# Antibody substitutions against a Listeria ArpU family regulator

The target is an ArpU family phage packaging/lysis transcriptional regulator from Listeria seeligeri, possibly a single domain of it. Its site is largely helical, with a hydrophobic patch and several lysines and arginines.

Target sequence: MNGFTEVLNGMDELQRLILIRCYIDGKRDMAIALETNYGIAQYKRIKRKSVIELATRVGVVVKKQFDEVS

Starting antibody Fv: VH: QVQLVESGGGLVKPGGSLRLSCAASGFTINDALMSWVRQAPGKGLEWVGRILYDDDSDTTDYAAPVKGRFTFSRDDSKNTLYLQMSSLKTEDTALYYCTTLFLGPFDDDIQFYYWGQGTLVTVSS VL: DIQMTQSPSSLSASVGDRVTITCRASQSVYDDLNWYQQKPGKAPKFLIYAADSLAGGVPSRFRGSGSGTDFTLTISSLQPEDFATYYCQQHGGKTYTFGQGTKVEIK

This is the structural model for those sequences.
């Protein structure tokens, strides 16, 4: 099951880019901020929202799978 | 203790070249966003450009008045940032500061912005 | 490039006065704005980052506020050591432009 990839593909394009660059590619926050043309304060705010959105969507997928089993 | 020491300033004629050095101690320059800022005599601060080391290469941006004439480089073994200046104009006369904007390799909020003492570049006939 | 406009260009104030300096960006820089203090013959000193956060060792009489395009530096009770030139700098875009500076003089 590729639920993580499905979650990422369903997210906003900027959010997906930031999450992939940061957590899969291992890029530093300042490098990603420069790539996306945001200042570091705004970039960190967007990243935080992206992490929360990912966590929320992952939680929905896990709960669906649990409810189907039970 | 973080310290930045600029050198290499001097008198040069218009059209000439000069290389400024910024020797850093107390941190690794590859972990920081490094900048040059200049100040013409009696004038305000002017941002010259920035460099960030990323994945064995450098990401750079320059202010419009110097783009194409100024180039950053660095020597990791000496922990030193260079500003190569070419096609110098009288308008480039200034005290040149090396500075950090952000310090640290990761998502730690290092909010220290360090400045060197500056090195004077005079472009005059 | 994002233009930064400071106001006023200079002011005269007495010890104990409340001083307000403004900085306006030609387009939104969100919270990506710093303030610096510079005394004659010295390198600038970092005061405020992220529009409203005090740098380490900066007295609490300094306060930054604003976001987007309009920013303010306030000194609540001016001290003798606060007579200097103050600069804002944005880093919300590709270039990191400074304001023209505001000279605060004793009078």

Numbering is sequential along each chain. Antibody residues are marked heavy-chain or light-chain, and unmarked residues are the target's. All structures and binding effects are computed rather than measured, and may be mistaken.

## CDR-H2 and the surrounding loops

The first mutant is heavy-chain L52M, at a leucine that rests against M30, A31 and L34. The substitution is expected to leave the complex about as stable, so the starting design remains the baseline, the best design so far. Methionine keeps all those partners, suggesting that another sizeable hydrophobic side chain can do the job.

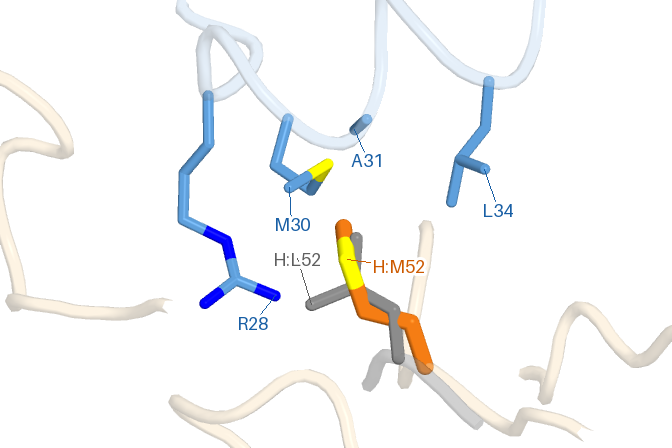
Heavy-chain L52M with R28, M30, A31 and L34, showing the old side chain in gray, the new in orange and target residues in blue. In every panel, a dashed line is a polar contact in that particular model; the text goes by what most predictions agree on, which may be fewer bonds.

Heavy-chain L52V shortens the same leucine, while light-chain G92Y replaces a glycine that grazes N37, Y38 and G39. Predicted binding goes down. The mutant cannot be placed reliably on the target. Valine may lack reach, or tyrosine may crowd the target loop.

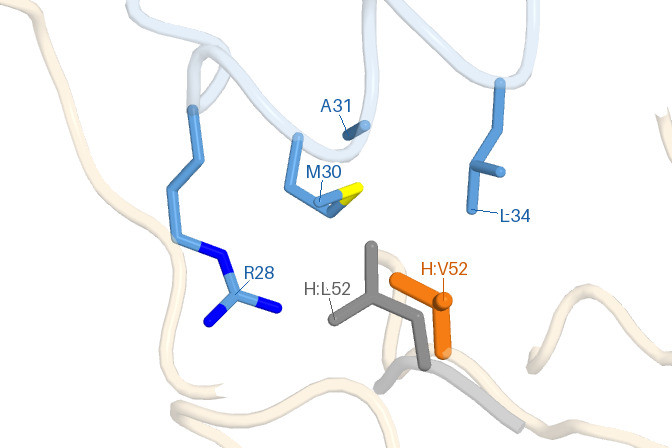
Heavy-chain L52V overlaid on the baseline pose, with R28, M30, A31 and L34.

Heavy-chain N30D and heavy-chain R50S alter an asparagine with a backbone hydrogen bond to R28 and an arginine lying against L34. Engineered into the baseline, they loosen modelled binding. The new contacts are uncertain, but serine may be too short to cover L34.

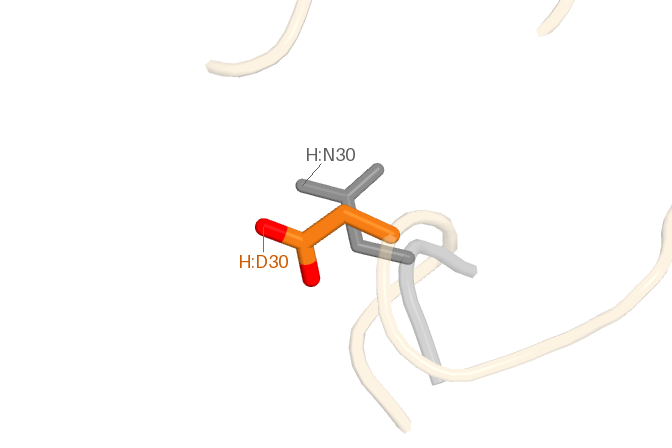
Heavy-chain N30D overlaid on the baseline pose, with no target residue near enough to draw.

The next mutant combines heavy-chain substitutions D54W, D107E and D109W. The first aspartate touches A31 and forms a salt bridge with K27, the second skims D29 and K47, and the third skims K44. The set is expected to weaken the complex. No dependable arrangement emerges, perhaps because two tryptophans are hard to accommodate.

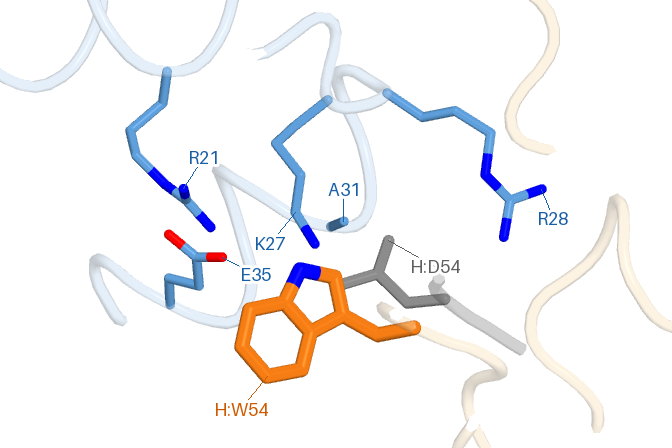
Heavy-chain D54W overlaid on the baseline pose, with R21, K27, R28, A31 and E35.

Heavy-chain D54F and light-chain Y30M replace the K27 partner and a tyrosine resting on Q42. Computed binding falls. The geometry is unresolved, and losing either the charge or the tyrosine ring could be responsible.

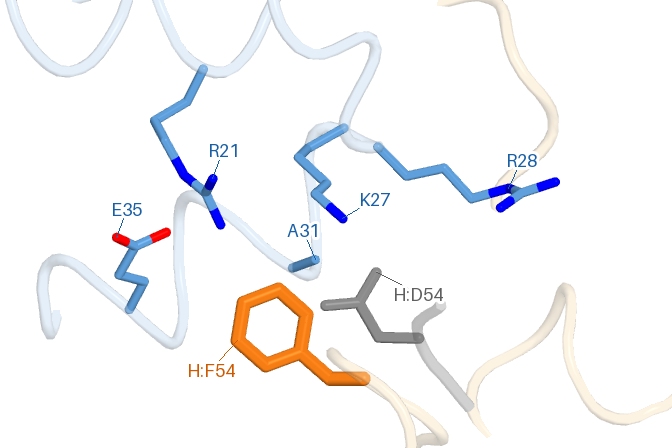
Heavy-chain D54F with R21, K27, R28, A31 and E35.

Heavy-chain D54Y changes the K27 partner alone. Built into the baseline, it roughly preserves predicted binding and is not carried forward. Tyrosine gives up K27, keeps A31 and hydrogen-bonds to E35. That new bond, unavailable to phenylalanine, may offset the lost salt bridge.

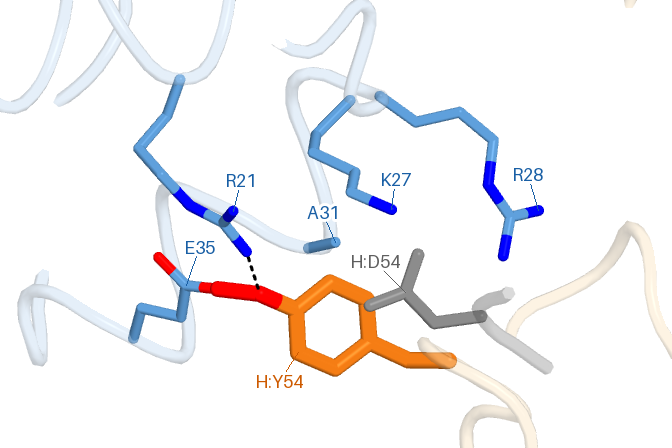
Heavy-chain D54Y with R21, K27, R28, A31 and E35.

## The light-chain edge

Light-chain substitutions D31S, G92A and T95P replace an aspartate paired with R45, the glycine beside G39 and a threonine without lasting target contact. Together they are expected to weaken the complex. The model settles on no clear binding mode, and the missing acid opposite R45 is one plausible cause.

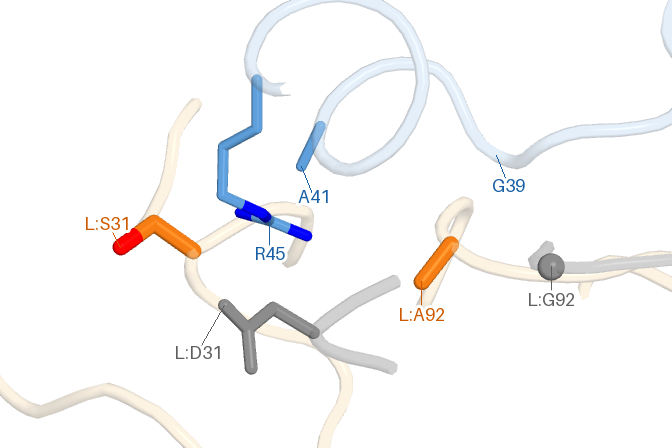
Light-chain G92A and light-chain D31S with G39, A41 and R45.

Heavy-chain P105D, light-chain Y30N and light-chain K94S change residues that respectively brush R28, lean on Q42 and meet N37. Binding goes down in the prediction. The new contacts cannot be read reliably, though the shorter light-chain side chains may cover less of the target.

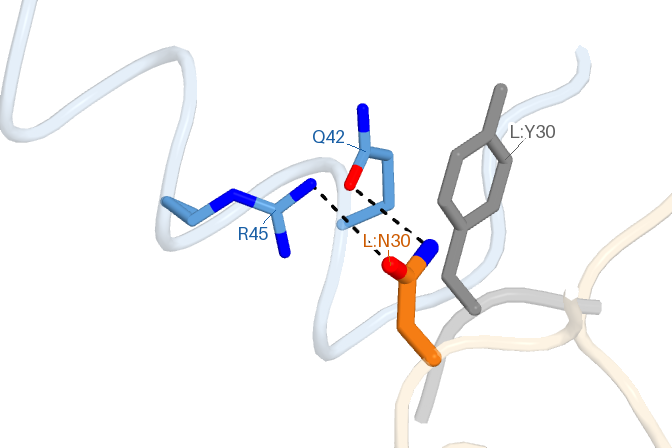
Light-chain Y30N with Q42 and R45.

## Around target M30

Heavy-chain L33H replaces a CDR-H1 leucine that sits against M30. Introduced into the baseline, it loosens predicted binding. No trustworthy placement results, and polar histidine probably suits the nonpolar methionine less well.

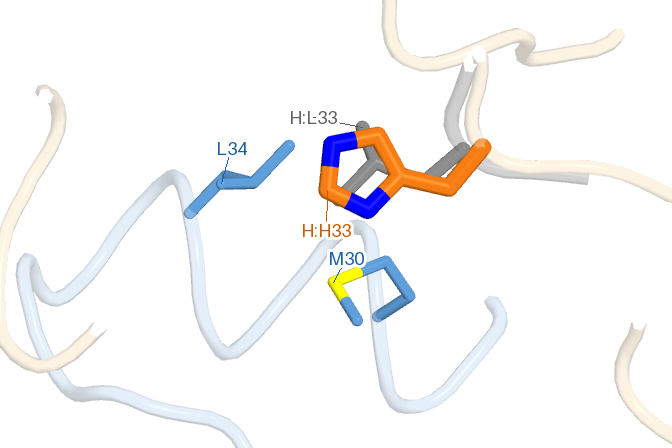
Heavy-chain L33H overlaid on the baseline pose, with M30 and L34.

Heavy-chain L33I and heavy-chain R50T alter residues touching M30 and L34, respectively. The pair is expected to weaken the complex. The structure is uncertain, but side chains that branch close to the backbone may reach this patch poorly.

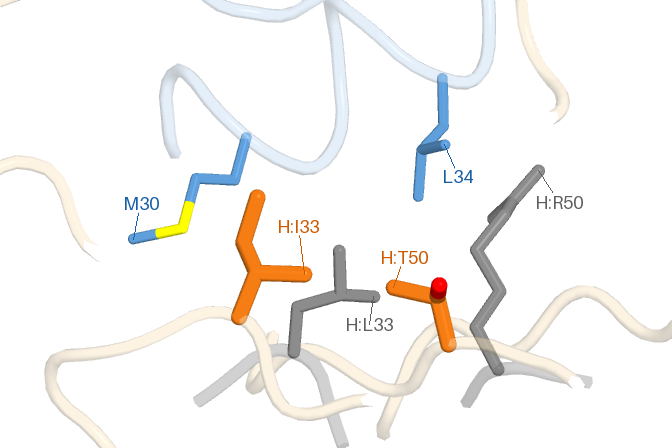
Heavy-chain L33I and heavy-chain R50T with M30 and L34.

Heavy-chain L101F changes a CDR-H3 leucine that has no consistent target contact. Predicted binding goes up, and this mutant becomes the baseline. Phenylalanine reaches M30 and I40, while light-chain Y30 gains contact with Y38. The larger ring likely fills hydrophobic space that leucine leaves open.

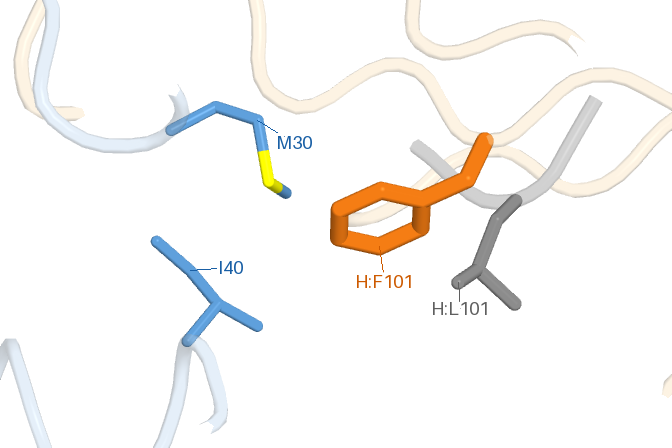
Heavy-chain L101F with M30 and I40.

## CDR-H3 and CDR-L3

Heavy-chain D107L removes an aspartate that now forms a salt bridge with K47 while lying near the like-charged D29. Engineered into the baseline, it loosens computed binding. The bound geometry is unclear, but losing the bridge may cost more than relieving the repulsion gains.

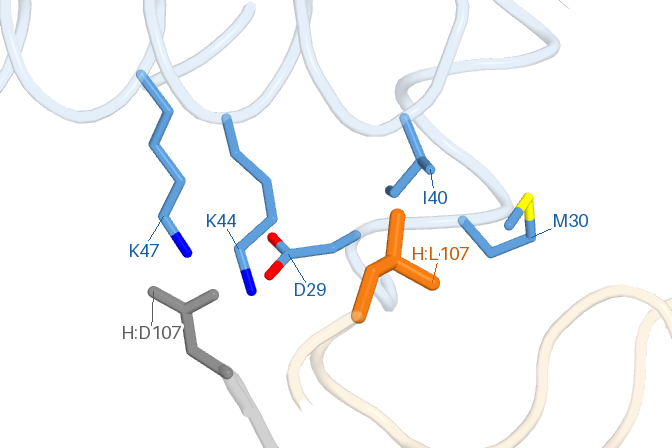
Heavy-chain D107L overlaid on the baseline pose, with D29, M30, I40, K44 and K47.

Heavy-chain D107L returns with heavy-chain D108N and light-chain K94R, at residues that lightly touch K44 and N37, respectively. The combination is expected to weaken the complex. Placement is again unreliable, possibly because two acids facing target lysines are gone.

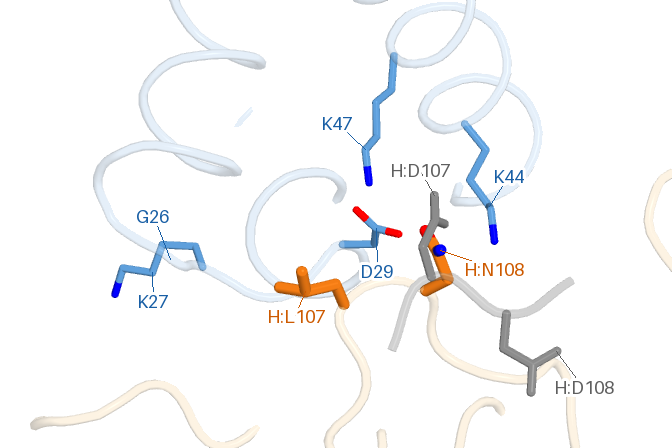
Heavy-chain D107L and heavy-chain D108N overlaid on the baseline pose, with G26, K27, D29, K44 and K47.

Heavy-chain F106D replaces a phenylalanine with no stable target partner, and light-chain H91I a histidine grazing G39 and I40. Modelled binding rises, and both join the baseline. Neither position gains contacts. Elsewhere, heavy-chain L103 meets M30 and heavy-chain D109 forms a salt bridge with R48, while heavy-chain R50 leaves L34. The benefit may come through loop shape or added negative charge, and neither substitution can be credited alone.

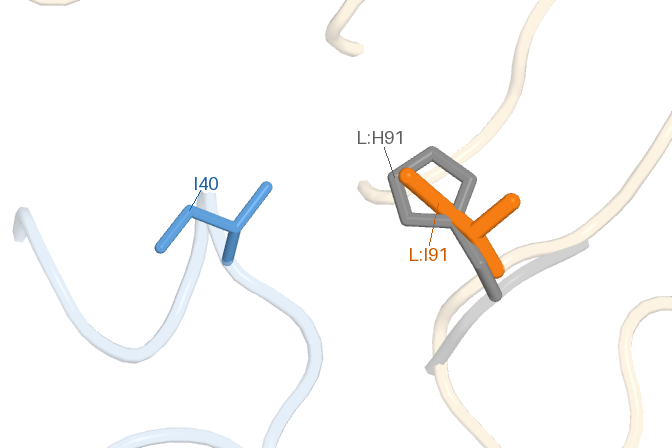
Light-chain H91I with I40.

Heavy-chain Q111Y, heavy-chain Y113I and light-chain G92A change a glutamine brushing I40 and A41, a tyrosine without regular contact, and the glycine skimming N37 to G39. Added to the baseline, they tighten predicted binding and are all kept. The new tyrosine lies on I40, alanine makes a backbone-to-backbone hydrogen bond with G39, and isoleucine stays unengaged. Heavy-chain R50 regains L34, while heavy-chain L103 loses M30. Better coverage of I40 and a steadier CDR-L3 may both contribute.

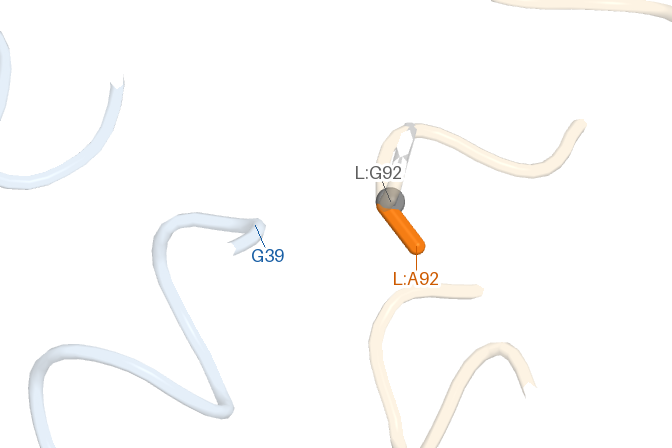
Light-chain G92A with G39.

Heavy-chain D31N, heavy-chain D108P and light-chain D31K replace three aspartates. The first has a backbone hydrogen bond to R28. The second, near D29, holds K44 by a salt bridge and a backbone hydrogen bond, and the third pairs with R45. The set is expected to weaken the complex greatly. No credible arrangement is found, plausibly because the mutant strips acids from a basic site and puts lysine opposite R45.

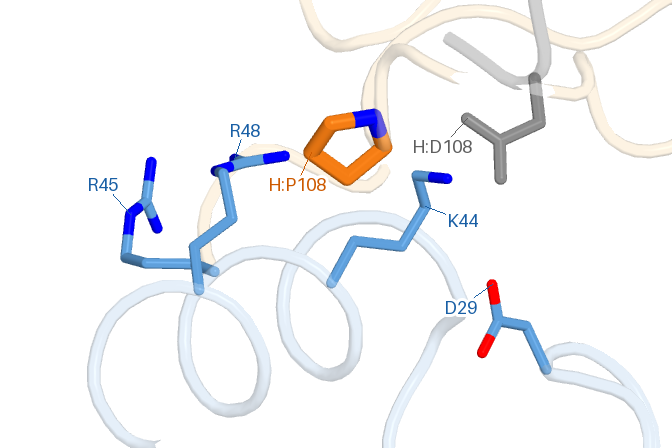
Heavy-chain D108P overlaid on the baseline pose, with D29, K44, R45 and R48.

## CDR-H2 and CDR-L2

Heavy-chain L52G removes the side chain covering M30, A31 and L34. It comes with light-chain A50V, at a residue grazing A41, and light-chain I91V, at one grazing G39 and I40. Predicted binding drops. Light-chain V50 now presses on A41, but the glycine holds no lasting contact, and hydrogen bonds to R28 and a salt bridge to K27 disappear. Heavy-chain Y53 and heavy-chain T59 pick up M30 and L34, apparently without making up for the leucine.

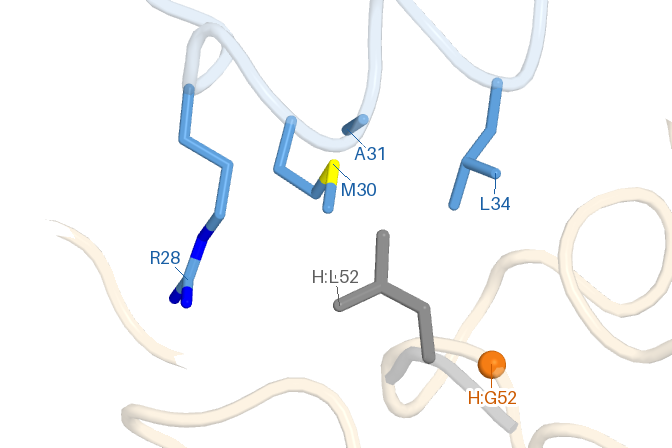
Heavy-chain L52G with R28, M30, A31 and L34.

Heavy-chain Y53L changes a tyrosine with a backbone hydrogen bond to R28. Placed in the baseline, it loosens modelled binding. That bond survives while neighbouring salt bridges rearrange, so the contacts do not clearly explain the loss.

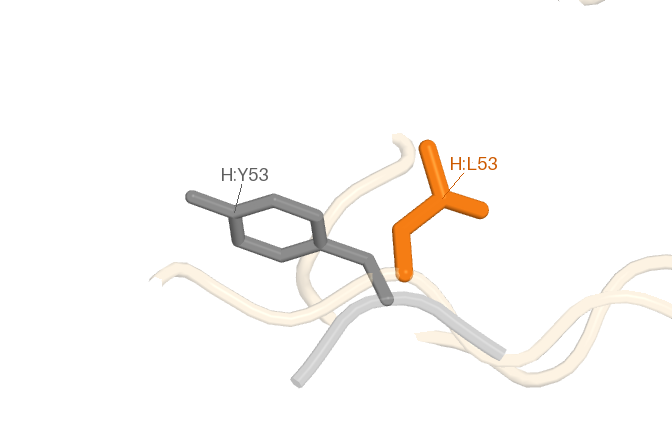
Heavy-chain Y53L, with no target residue near enough to draw.

## The whole interface

The best design carries heavy-chain substitutions L101F, F106D, Q111Y and Y113I, and light-chain substitutions H91I and G92A. It is predicted to bind far better than the start, with moderate confidence in its interface.

Final sequence: VH: QVQLVESGGGLVKPGGSLRLSCAASGFTINDALMSWVRQAPGKGLEWVGRILYDDDSDTTDYAAPVKGRFTFSRDDSKNTLYLQMSSLKTEDTALYYCTTFFLGPDDDDIYFIYWGQGTLVTVSS VL: DIQMTQSPSSLSASVGDRVTITCRASQSVYDDLNWYQQKPGKAPKFLIYAADSLAGGVPSRFRGSGSGTDFTLTISSLQPEDFATYYCQQIAGKTYTFGQGTKVEIK

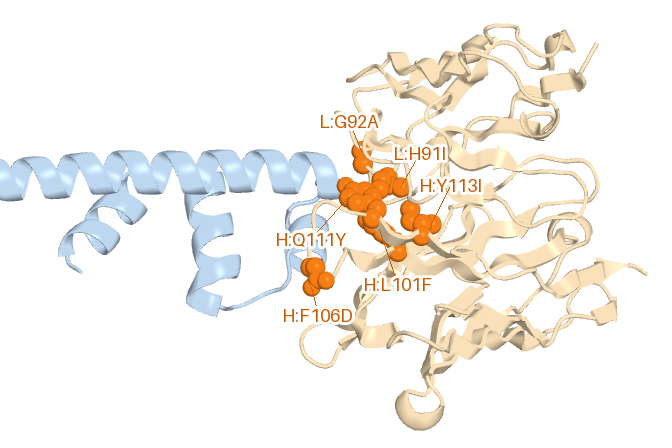
The final complex, with the target in pale blue, the antibody in pale orange and side chains that differ from the start as orange spheres.

The predictions favor hydrophobic cover over M30, L34 and I40. On the heavy chain, that means leucine at 33, leucine or methionine at 52 and phenylalanine at 101. Arginine at 50 and tyrosine at 111 also touch this patch, though their evidence comes from combined substitutions.

Around the patch, they favor acids facing the target's basic residues: heavy-chain positions 107 to 109 near K44, K47 and R48, and light-chain D31 opposite R45. Heavy-chain position 54 accepts aspartate for K27 or tyrosine for E35. Along Y38 to Q42, the preferred design uses the ring of light-chain Y30 and hydrogen bonds to the target backbone from light-chain D32 and the small light-chain A92.

The predictions disfavor histidine at heavy-chain 33 and leucine at heavy-chain 53 or 107. Combined mutants also argue, less directly, against shrinking heavy-chain 52, placing a bulky ring at light-chain 92 and, most strongly, removing or reversing several interface acids at once.